The target is a Rhodanese-like protein from Rubinisphaera.

Target sequence: MQTINRQQARELIDNEPDLAVVEVLNQEEYADFHLPRAEHVPYGDQFDQQIEQKFSDKTRPMLVYCKNTECPASDKAASRLDELGYRSVFDYEAGKVDWKEAGLPVER

Starting antibody Fv, with VH and VL each numbered sequentially: VH: QVQLQQSGPELVKPGASVKMSCKASGYTSTYYNMGWVKQRTGQGLEWIGEINLNTGKIYYNEKFKDKATLTADKSSNTAYMQLSSLTSEDSAVYFCARADLLKGGAMDYWGQGTTVTVSS VL: DIELTQSPASLSASVGETVTITCRASGNIDDLLAWYQQKQGKSPQLLVYKASTLADGVPSRFSGSGSGTQYSLKINSLQPEDFGSYYCQHLGGGYGITFGGGTKLEIK

The two are predicted to dock like this:
């Protein structure tokens, strides 16, 4: 797995059509706003089952993020994806607040 | 033009340690692990482990966990491997290779290899 | 733990022939497979990744195929530069990376 900054996250989202983008926060946070192309898989007891069901191709690059630098869920999710056999895992630690504050587009 | 430049050949005695280097240059991708692969003369390839130069995360083949130590210097874009407690079984060519994370971890660029000879 | 069995261990062929090398996994590897060519005294070179995607600069006479537990590398119309050793590799997550035992392809 690899930690990435906002510029790298933007480059991956813009340039990698196979990239899976995953918000690991709760449903309320996802519904409020999320990154472009983001799918919702909350980190918790059902994460493994939901991730493997949604993203069965483990060759796909996977970008995970949560709210901000104080949110530990994306690092935990990235580590868990690595253990599950996902080869290409990117952790956007600054999260969706950093993205939105930079003026980048969001989805609702 | 990606290039992986490995350090020169090593002639060492049993029981010693050796540290070799692999410096990456060229600008094609920043999303990779640096992998290490052993090949004894006339033999196949063995995966030793990988290191991510960005995060410092290290992945070892269990067989090599007590033999090899992977480190990296992010500022010089250089990965290192140290082999400890050398025996004749450690005489081999050691390759570094870039495991491209956008190609599922396939090793798309390889160094020229570092030959280690352990002689009594 | 996934084991890769390559066959044949060696074969002889003439320039212009078509050959197929197989790689069998002990369990489903979900196309997380690469193929490499190594000429004597040289470093390996990537031929195929994700089971069937040809690496940049690799001649179209090479092709990868298969799924699940059975994978093949086919070389159409062998050229003098194609003789050497071939390895498959499982690209499994984190700690499950293994090479097949290799196939030596010799002239005649």
């Amino acid at each position: 797995m690899q930690t990435i900054n906002r510029q790298q996250a933007r480059e991956l989202i813009d340039n990698e059509p196979d990239l899976a983008v995953v918000e690991v926060l709760n449903q309320e946070e996802y519904a409020d706003f999320h990154l472009p192309r983001a799918e919702h898989v909350p980190y918790g007891d059902q994460f493994d089952q939901q991730i493997e069901q949604k993203f069965s191709d483990k060759t796909r690059p996977m970008l995970v993020y949560c709210k901000n630098t104080e949110c530990p869920a994306s690092d935990k999710a990235a580590s868990r994806l690595d253990e599950l056999g996902y080869r290409s895992v990117f952790d956007y630690e600054a999260g969706k607040v950093d993205w939105k504050e930079a003026g980048l587009p969001v989805e609702r | 033009q990606v290039q992986l430049q490995q350090s020169g050949p090593e002639l060492v005695k049993p029981g010693a340690s050796v540290k070799m280097s692999c410096k990456a240059s060229g600008y094609t991708s920043t999303y990779y692990n640096m992998g290490w692969v052993k090949q004894r003369t006339g033999q196949g390839l063995e995966w030793i482990g990988e290191i991510n130069l960005n995060t410092g995360k290290i992945y070892y083949n269990e067989k090599f966990k007590d033999k090899a130590t992977l480190t990296a210097d992010k500022s010089s874009n250089t990965a290192y491997m140290q082999l400890s407690s050398l025996t004749s079984e450690d005489s081999a060519v050691y390759f570094c290779a870039r495991a491209d994370l956008l190609k599922g971890g396939a090793m798309d660029y390889w160094g020229q290899g570092t030959t280690v000879t352990v002689s009594s | 733990d996934i084991e890769l069995t390559q066959s044949p261990a060696s074969l002889s062929a003439s320039v212009g022939e078509t050959v197929t090398i197989t790689c069998r996994a002990s369990g489903n590897i979900d196309d997380l497979l690469a193929w490499y060519q190594q000429k004597q005294g040289k470093s390996p070179q990537l031929l195929v990744y994700k089971a069937s995607t040809l690496a940049d600069g690799v001649p179209s006479r090479f092709s990868g195929s298969g799924s699940g537990t059975q994978y093949s590398l086919k070389i159409n119309s062998l050229q003098p530069e194609d003789f050497g050793s071939y390895y498959c590799q499982h690209l499994g997550g984190g700690y499950g990376i293994t090479f097949g035992g290799g196939t030596k392809l010799e002239i005649k």

All structures and binding effects described here came from computational prediction, not from experiment.

## Candidate 1

VH Tyr31Arg/Gly104Phe with VL Leu32Tyr ranked far lower than the starting design. No reliable pose emerged. In CDR-H1, Tyr31 had rested against target Gln8, Leu12 and Phe90, a largely hydrophobic patch that may suit arginine poorly. The other swaps added bulk near target Thr59, so crowding was also possible.

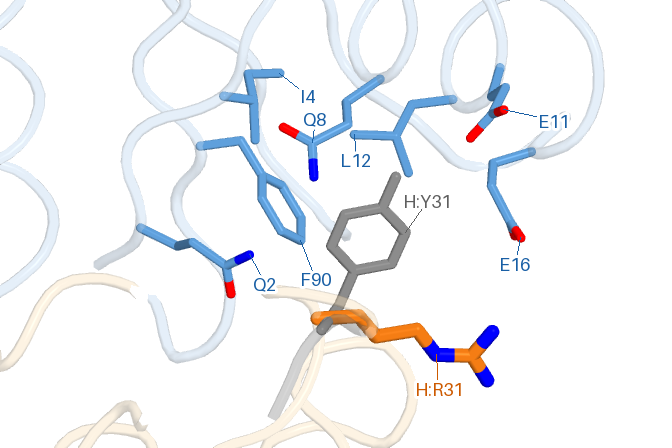
VH Tyr31Arg laid onto the earlier pose near target Gln8, Leu12 and Phe90, with the old side chain gray, the new one orange and target residues blue. Here and below, any dashes link polar atoms that lie close in one sampled model; the text follows the consensus of the predictions, so the two can differ.

## Candidate 2

VL Lys50Arg/Gly92Tyr was strongly disfavored by the calculation. Lys50, in CDR-L2, had hydrogen-bonded to the backbone of target Thr59, while Gly92, in CDR-L3, grazed target Arg87. Arginine kept the charge, but both replacements needed more room, perhaps explaining why the complex could not be modelled with confidence.

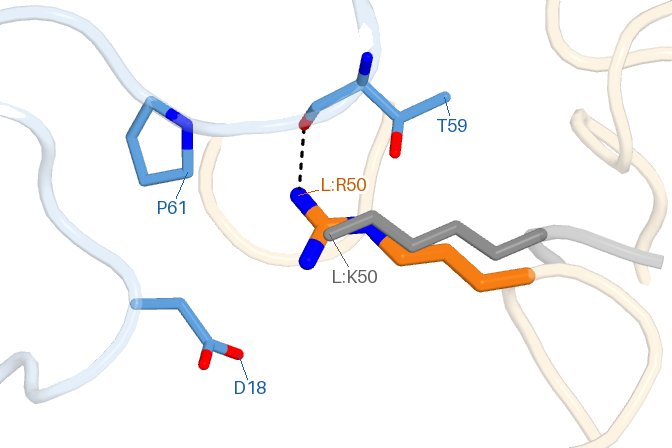
VL Lys50Arg near target Asp18, Thr59 and Pro61.

## Candidate 3

VH Tyr31Phe/Gly104Arg with VL Gly93Thr outperformed the start in silico and became the best design so far. Where glycine had made little contact, Arg104 in CDR-H3 formed salt bridges with target Asp18 and Asp57 and lay along target Thr59, Arg60 and Pro61. The acids plausibly offset repulsion from Arg60. VH Phe31 kept the packing on target Leu12 and Phe90, and VL Thr93 reached target Lys58.

The pose shifted, and VH Asn54 replaced VH Asn52 in hydrogen-bonding to target Gln2. No swap could be credited alone.

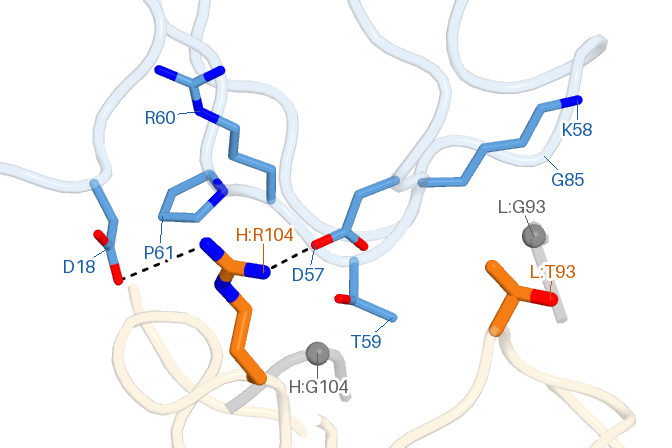
VH Gly104Arg and VL Gly93Thr among target Asp18, Asp57 and Lys58 to Pro61.

## Candidate 4

VH Thr30Asn/Ala99Leu with VL Leu91Val had a large negative predicted effect. Thr30 had bonded to target Gln2 through its backbone, which asparagine could in principle also do. Ala99 and Leu91 had only brushed the target around Arg87. These contacts did not explain why no dependable pose was found.

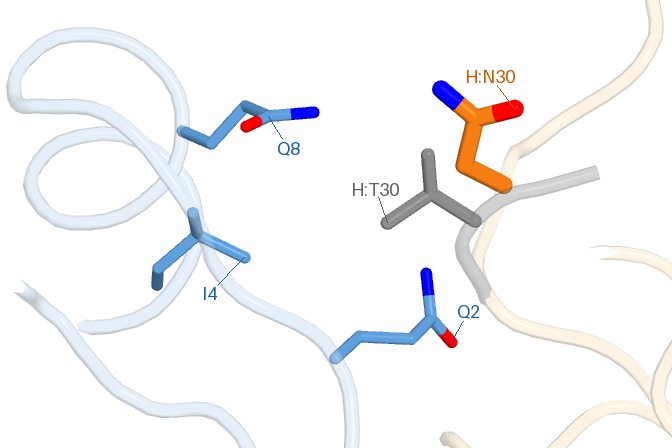
VH Thr30Asn near target Gln2, Ile4 and Gln8.

## Candidate 5

VH Ser29Leu/Leu102Asp/Arg104Ser was predicted to impair binding severely, and its pose was uncertain. Leu102, in CDR-H3, had sat against target Leu12, Glu16, Pro61 and Phe90, where aspartate would face hydrophobic groups and a like charge. Serine at 104 could not replace arginine's salt bridges. Either loss seemed more consequential than the change at peripheral Ser29.

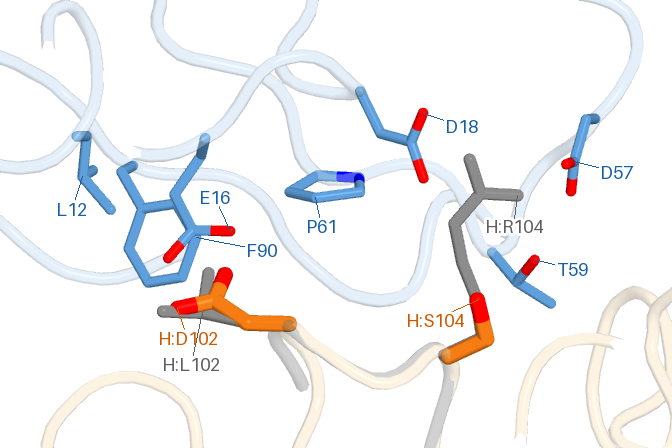
VH Arg104Ser and Leu102Asp laid onto the earlier pose near target Leu12, Glu16, Asp18, Asp57 and Phe90.

## Candidate 6

VH Ala99Ile/Leu102Met with VL Gly92Ser ranked higher and was carried forward. Flexible, hydrophobic Met102 touched the same target residues as leucine had. Ile99 made no lasting target contact, and Ser92 lost glycine's backbone hydrogen bond to target Arg87.

New packing appeared elsewhere: VH Tyr59 on target Arg87, VH Leu101 on target Ser88 and VL Leu91 on target Thr59. The benefit may therefore have come from subtly reseated loops.

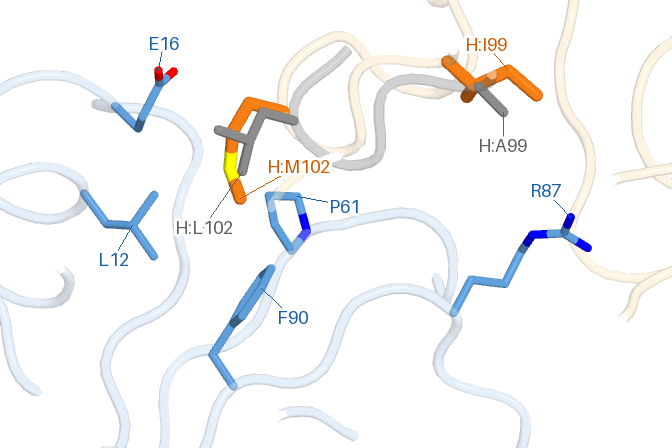
VH Leu102Met and Ala99Ile with target Leu12, Glu16, Pro61, Arg87 and Phe90.

## Candidate 7

VH Tyr59Lys/Leu101Val with VL Ser92Ala fell far below the best design so far in the ranking. In CDR-H2, a ring lying against target Arg87 gave way to a positive charge beside it, a likely source of repulsion. Val101 still met target Ser88, and Ala92 restored the backbone bond to Arg87, but VH Asn54 lost its bond to target Gln2.

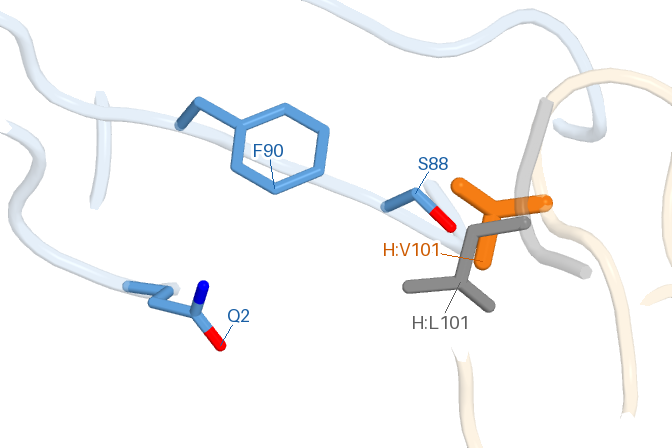
VH Leu101Val near target Gln2, Ser88 and Phe90.

## Candidate 8

VH Ser29Arg/Thr30Tyr/Phe31Tyr underperformed in silico. Arg29 found no stable partner, and Tyr30 kept the backbone bond to target Gln2. Tyr31 held target Leu12 and Phe90 but not Gln8. Farther away, VH Arg104 gained packing on target Asp18 but lost its hydrogen bond and packing with target Thr59, which may have contributed.

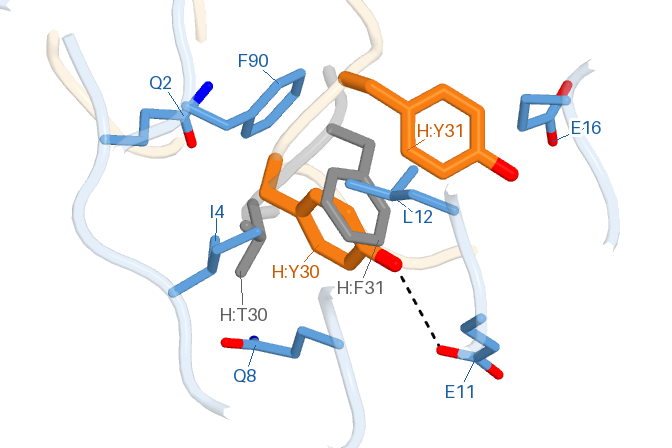
VH Phe31Tyr and Thr30Tyr near target Gln2, Gln8, Leu12 and Phe90.

## Candidate 9

The calculation heavily disfavored VH Asn52Gln with VL Ser92Ala. The longer Gln52, in CDR-H2, turned a glancing contact with target Gln2 into packing and a hydrogen bond. However, VH Thr55 lost its packing on Gln2, and VH Arg104 its bond to target Thr59. Ala92, like serine, only skimmed Thr59. The new bond may have come at the expense of existing contacts.

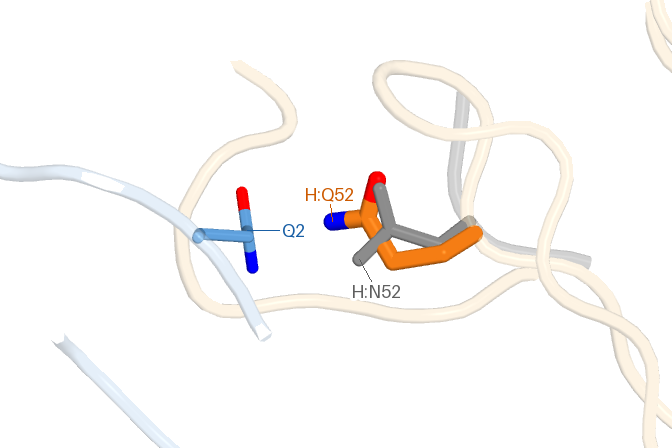
VH Asn52Gln beside target Gln2.

## Candidate 10

VH Asn54Ser with VL Ser92Thr ranked much lower. The shorter Ser54, in CDR-H2, no longer hydrogen-bonded to target Gln2, suggesting that asparagine's reach mattered. Thr92 added only a faint contact with target Arg87, while VH Tyr59 stopped packing against that residue.

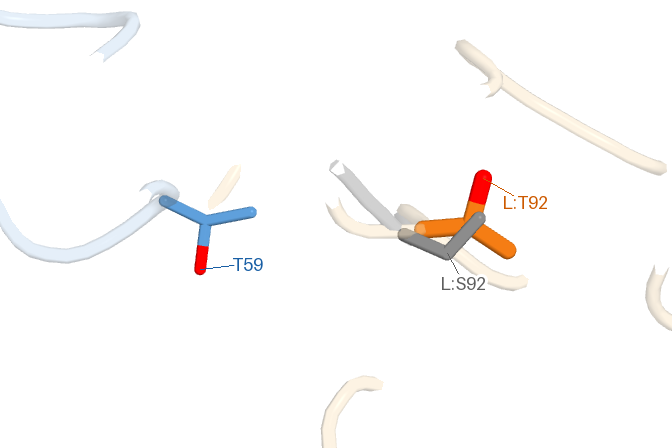
VL Ser92Thr beside target Thr59.

## Candidate 11

For VH Asn52Asp/Tyr59Glu with VL Leu91Phe, the predicted effect was strongly negative, with no trustworthy pose. Glutamate might have paired with target Arg87, but it removed the ring packed there. Phe91 may also have been too bulky for leucine's place against target Thr59 and Arg87, and Asp52 introduced a charge near target Gln2.

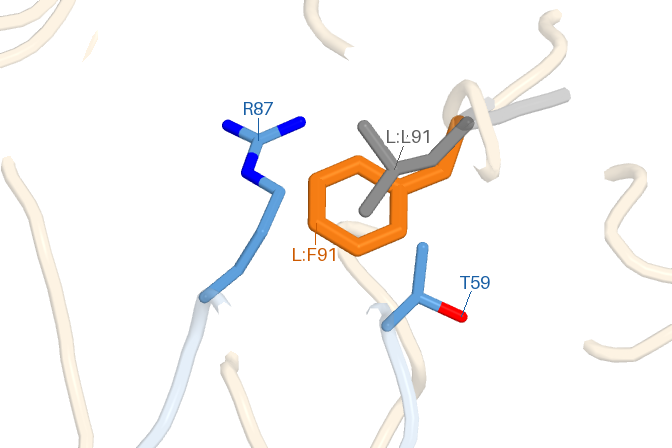
VL Leu91Phe near target Thr59 and Arg87.

## Candidate 12

VH Tyr59Phe with VL Tyr95Thr was predicted to improve binding and became the best design so far. Phe59 stayed against target Arg87, suggesting that the ring sufficed without its hydroxyl. Nearby, VH Lys57 gained a salt bridge with target Asp82 and a hydrogen bond to the backbone of target Tyr86. Neither residue at VL 95, in CDR-L3, contacted the target consistently, so any contribution there was probably indirect.

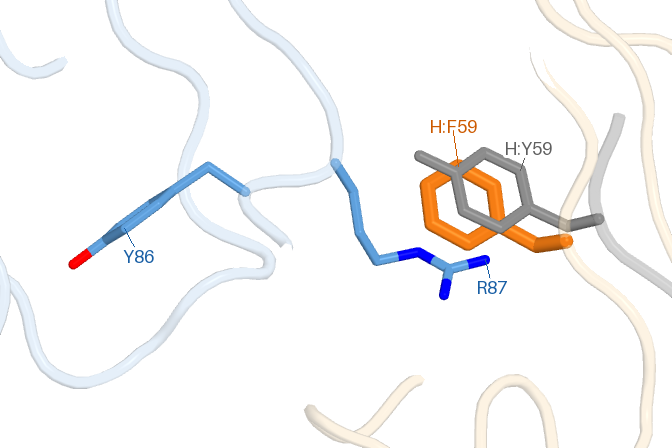
VH Tyr59Phe near target Tyr86 and Arg87.

## Candidate 13

VH Met102Phe/Arg104Gly with VL Leu91Lys underperformed by a wide margin in silico and could not be placed reliably. Glycine gave up the salt bridges to target Asp18 and Asp57, and Lys91 risked repelling target Arg87. Phe102 remained hydrophobic but was more rigid than methionine. Any of these could have contributed.

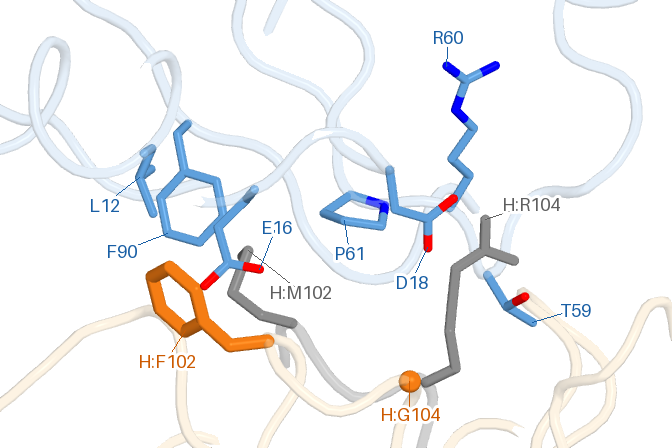
VH Met102Phe and Arg104Gly laid onto the earlier pose near target Leu12, Asp18, Pro61 and Phe90.

## Candidate 14

VH Asn52Tyr/Phe59Tyr with VL Leu32Ser ranked far lower. Tyr52 packed on target Gln2, but VH Thr30, Asn54 and Thr55 all lost their hold on it, suggesting that the ring displaced them. Tyr59 still lay against target Arg87. New hydrogen bonds, including one from Ser32 in CDR-L1 to target Thr59, apparently did not compensate.

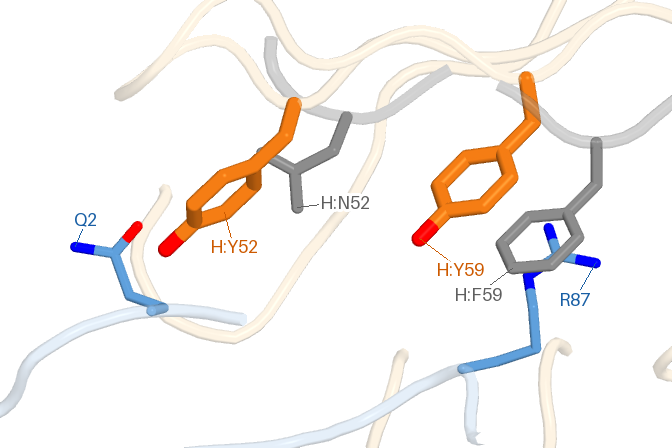
VH Phe59Tyr and Asn52Tyr with target Gln2 and Arg87.

## Candidate 15

VH Thr30Ser/Phe59Tyr/Arg104Asp was sharply disfavored by the calculation, leaving the pose unresolved. The first two swaps were conservative. Asp104, however, would put a negative charge where arginine had bridged target Asp18 and Asp57, making repulsion the likeliest explanation.

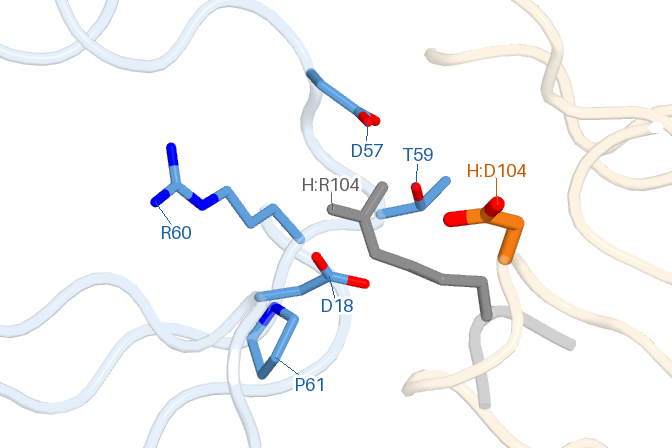
VH Arg104Asp near target Asp18, Asp57 and Arg60.

## The resulting design and the target's preferences

Candidate 12 was the best overall and ranked far higher than the start, with a confidently predicted interface. It carried VH Tyr31Phe/Tyr59Phe/Ala99Ile/Leu102Met/Gly104Arg and VL Gly92Ser/Gly93Thr/Tyr95Thr.

Final sequence: VH: QVQLQQSGPELVKPGASVKMSCKASGYTSTFYNMGWVKQRTGQGLEWIGEINLNTGKIFYNEKFKDKATLTADKSSNTAYMQLSSLTSEDSAVYFCARIDLMKRGAMDYWGQGTTVTVSS VL: DIELTQSPASLSASVGETVTITCRASGNIDDLLAWYQQKQGKSPQLLVYKASTLADGVPSRFSGSGSGTQYSLKINSLQPEDFGSYYCQHLSTGTGITFGGGTKLEIK

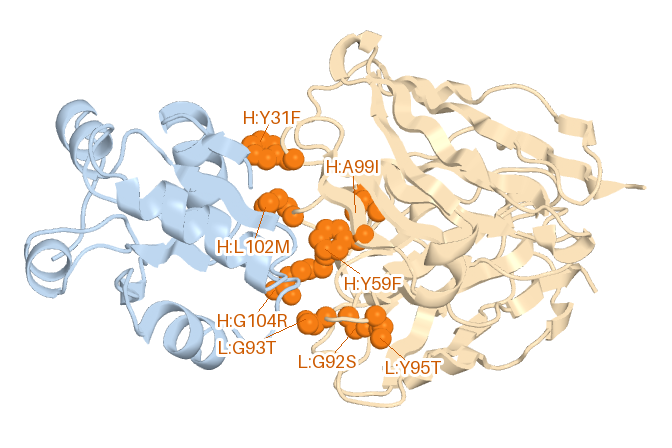
The final complex, with the target pale blue, the binder pale orange and side chains that differ from the start as orange spheres.

Because swaps were always combined, single-position preferences remained inferences. The predictions favored hydrophobic side chains over target Leu12 and Phe90, supplied by VH Phe31 and Met102, with VH Leu101 on target Ser88. They favored positive charge facing target Asp18 and Asp57, chiefly VH Arg104, joined at Asp18 by VL Lys50. VL Thr93 offered a small polar partner for target Asp57 and Lys58.

Around target Arg87, the favored arrangement combined an acid at VH Glu50, a ring at VH Phe59 and aliphatic packing from VL Leu91, while VH Lys57 paired with target Asp82. Target Gln2 was best served by compact polar residues: VH Asn54, VH Thr55 and the backbone of VH Thr30.

The predictions argued against charge on the hydrophobic patch, lysine beside target Arg87, removal of VH Arg104 and larger side chains at VH 52, even when these made new contacts.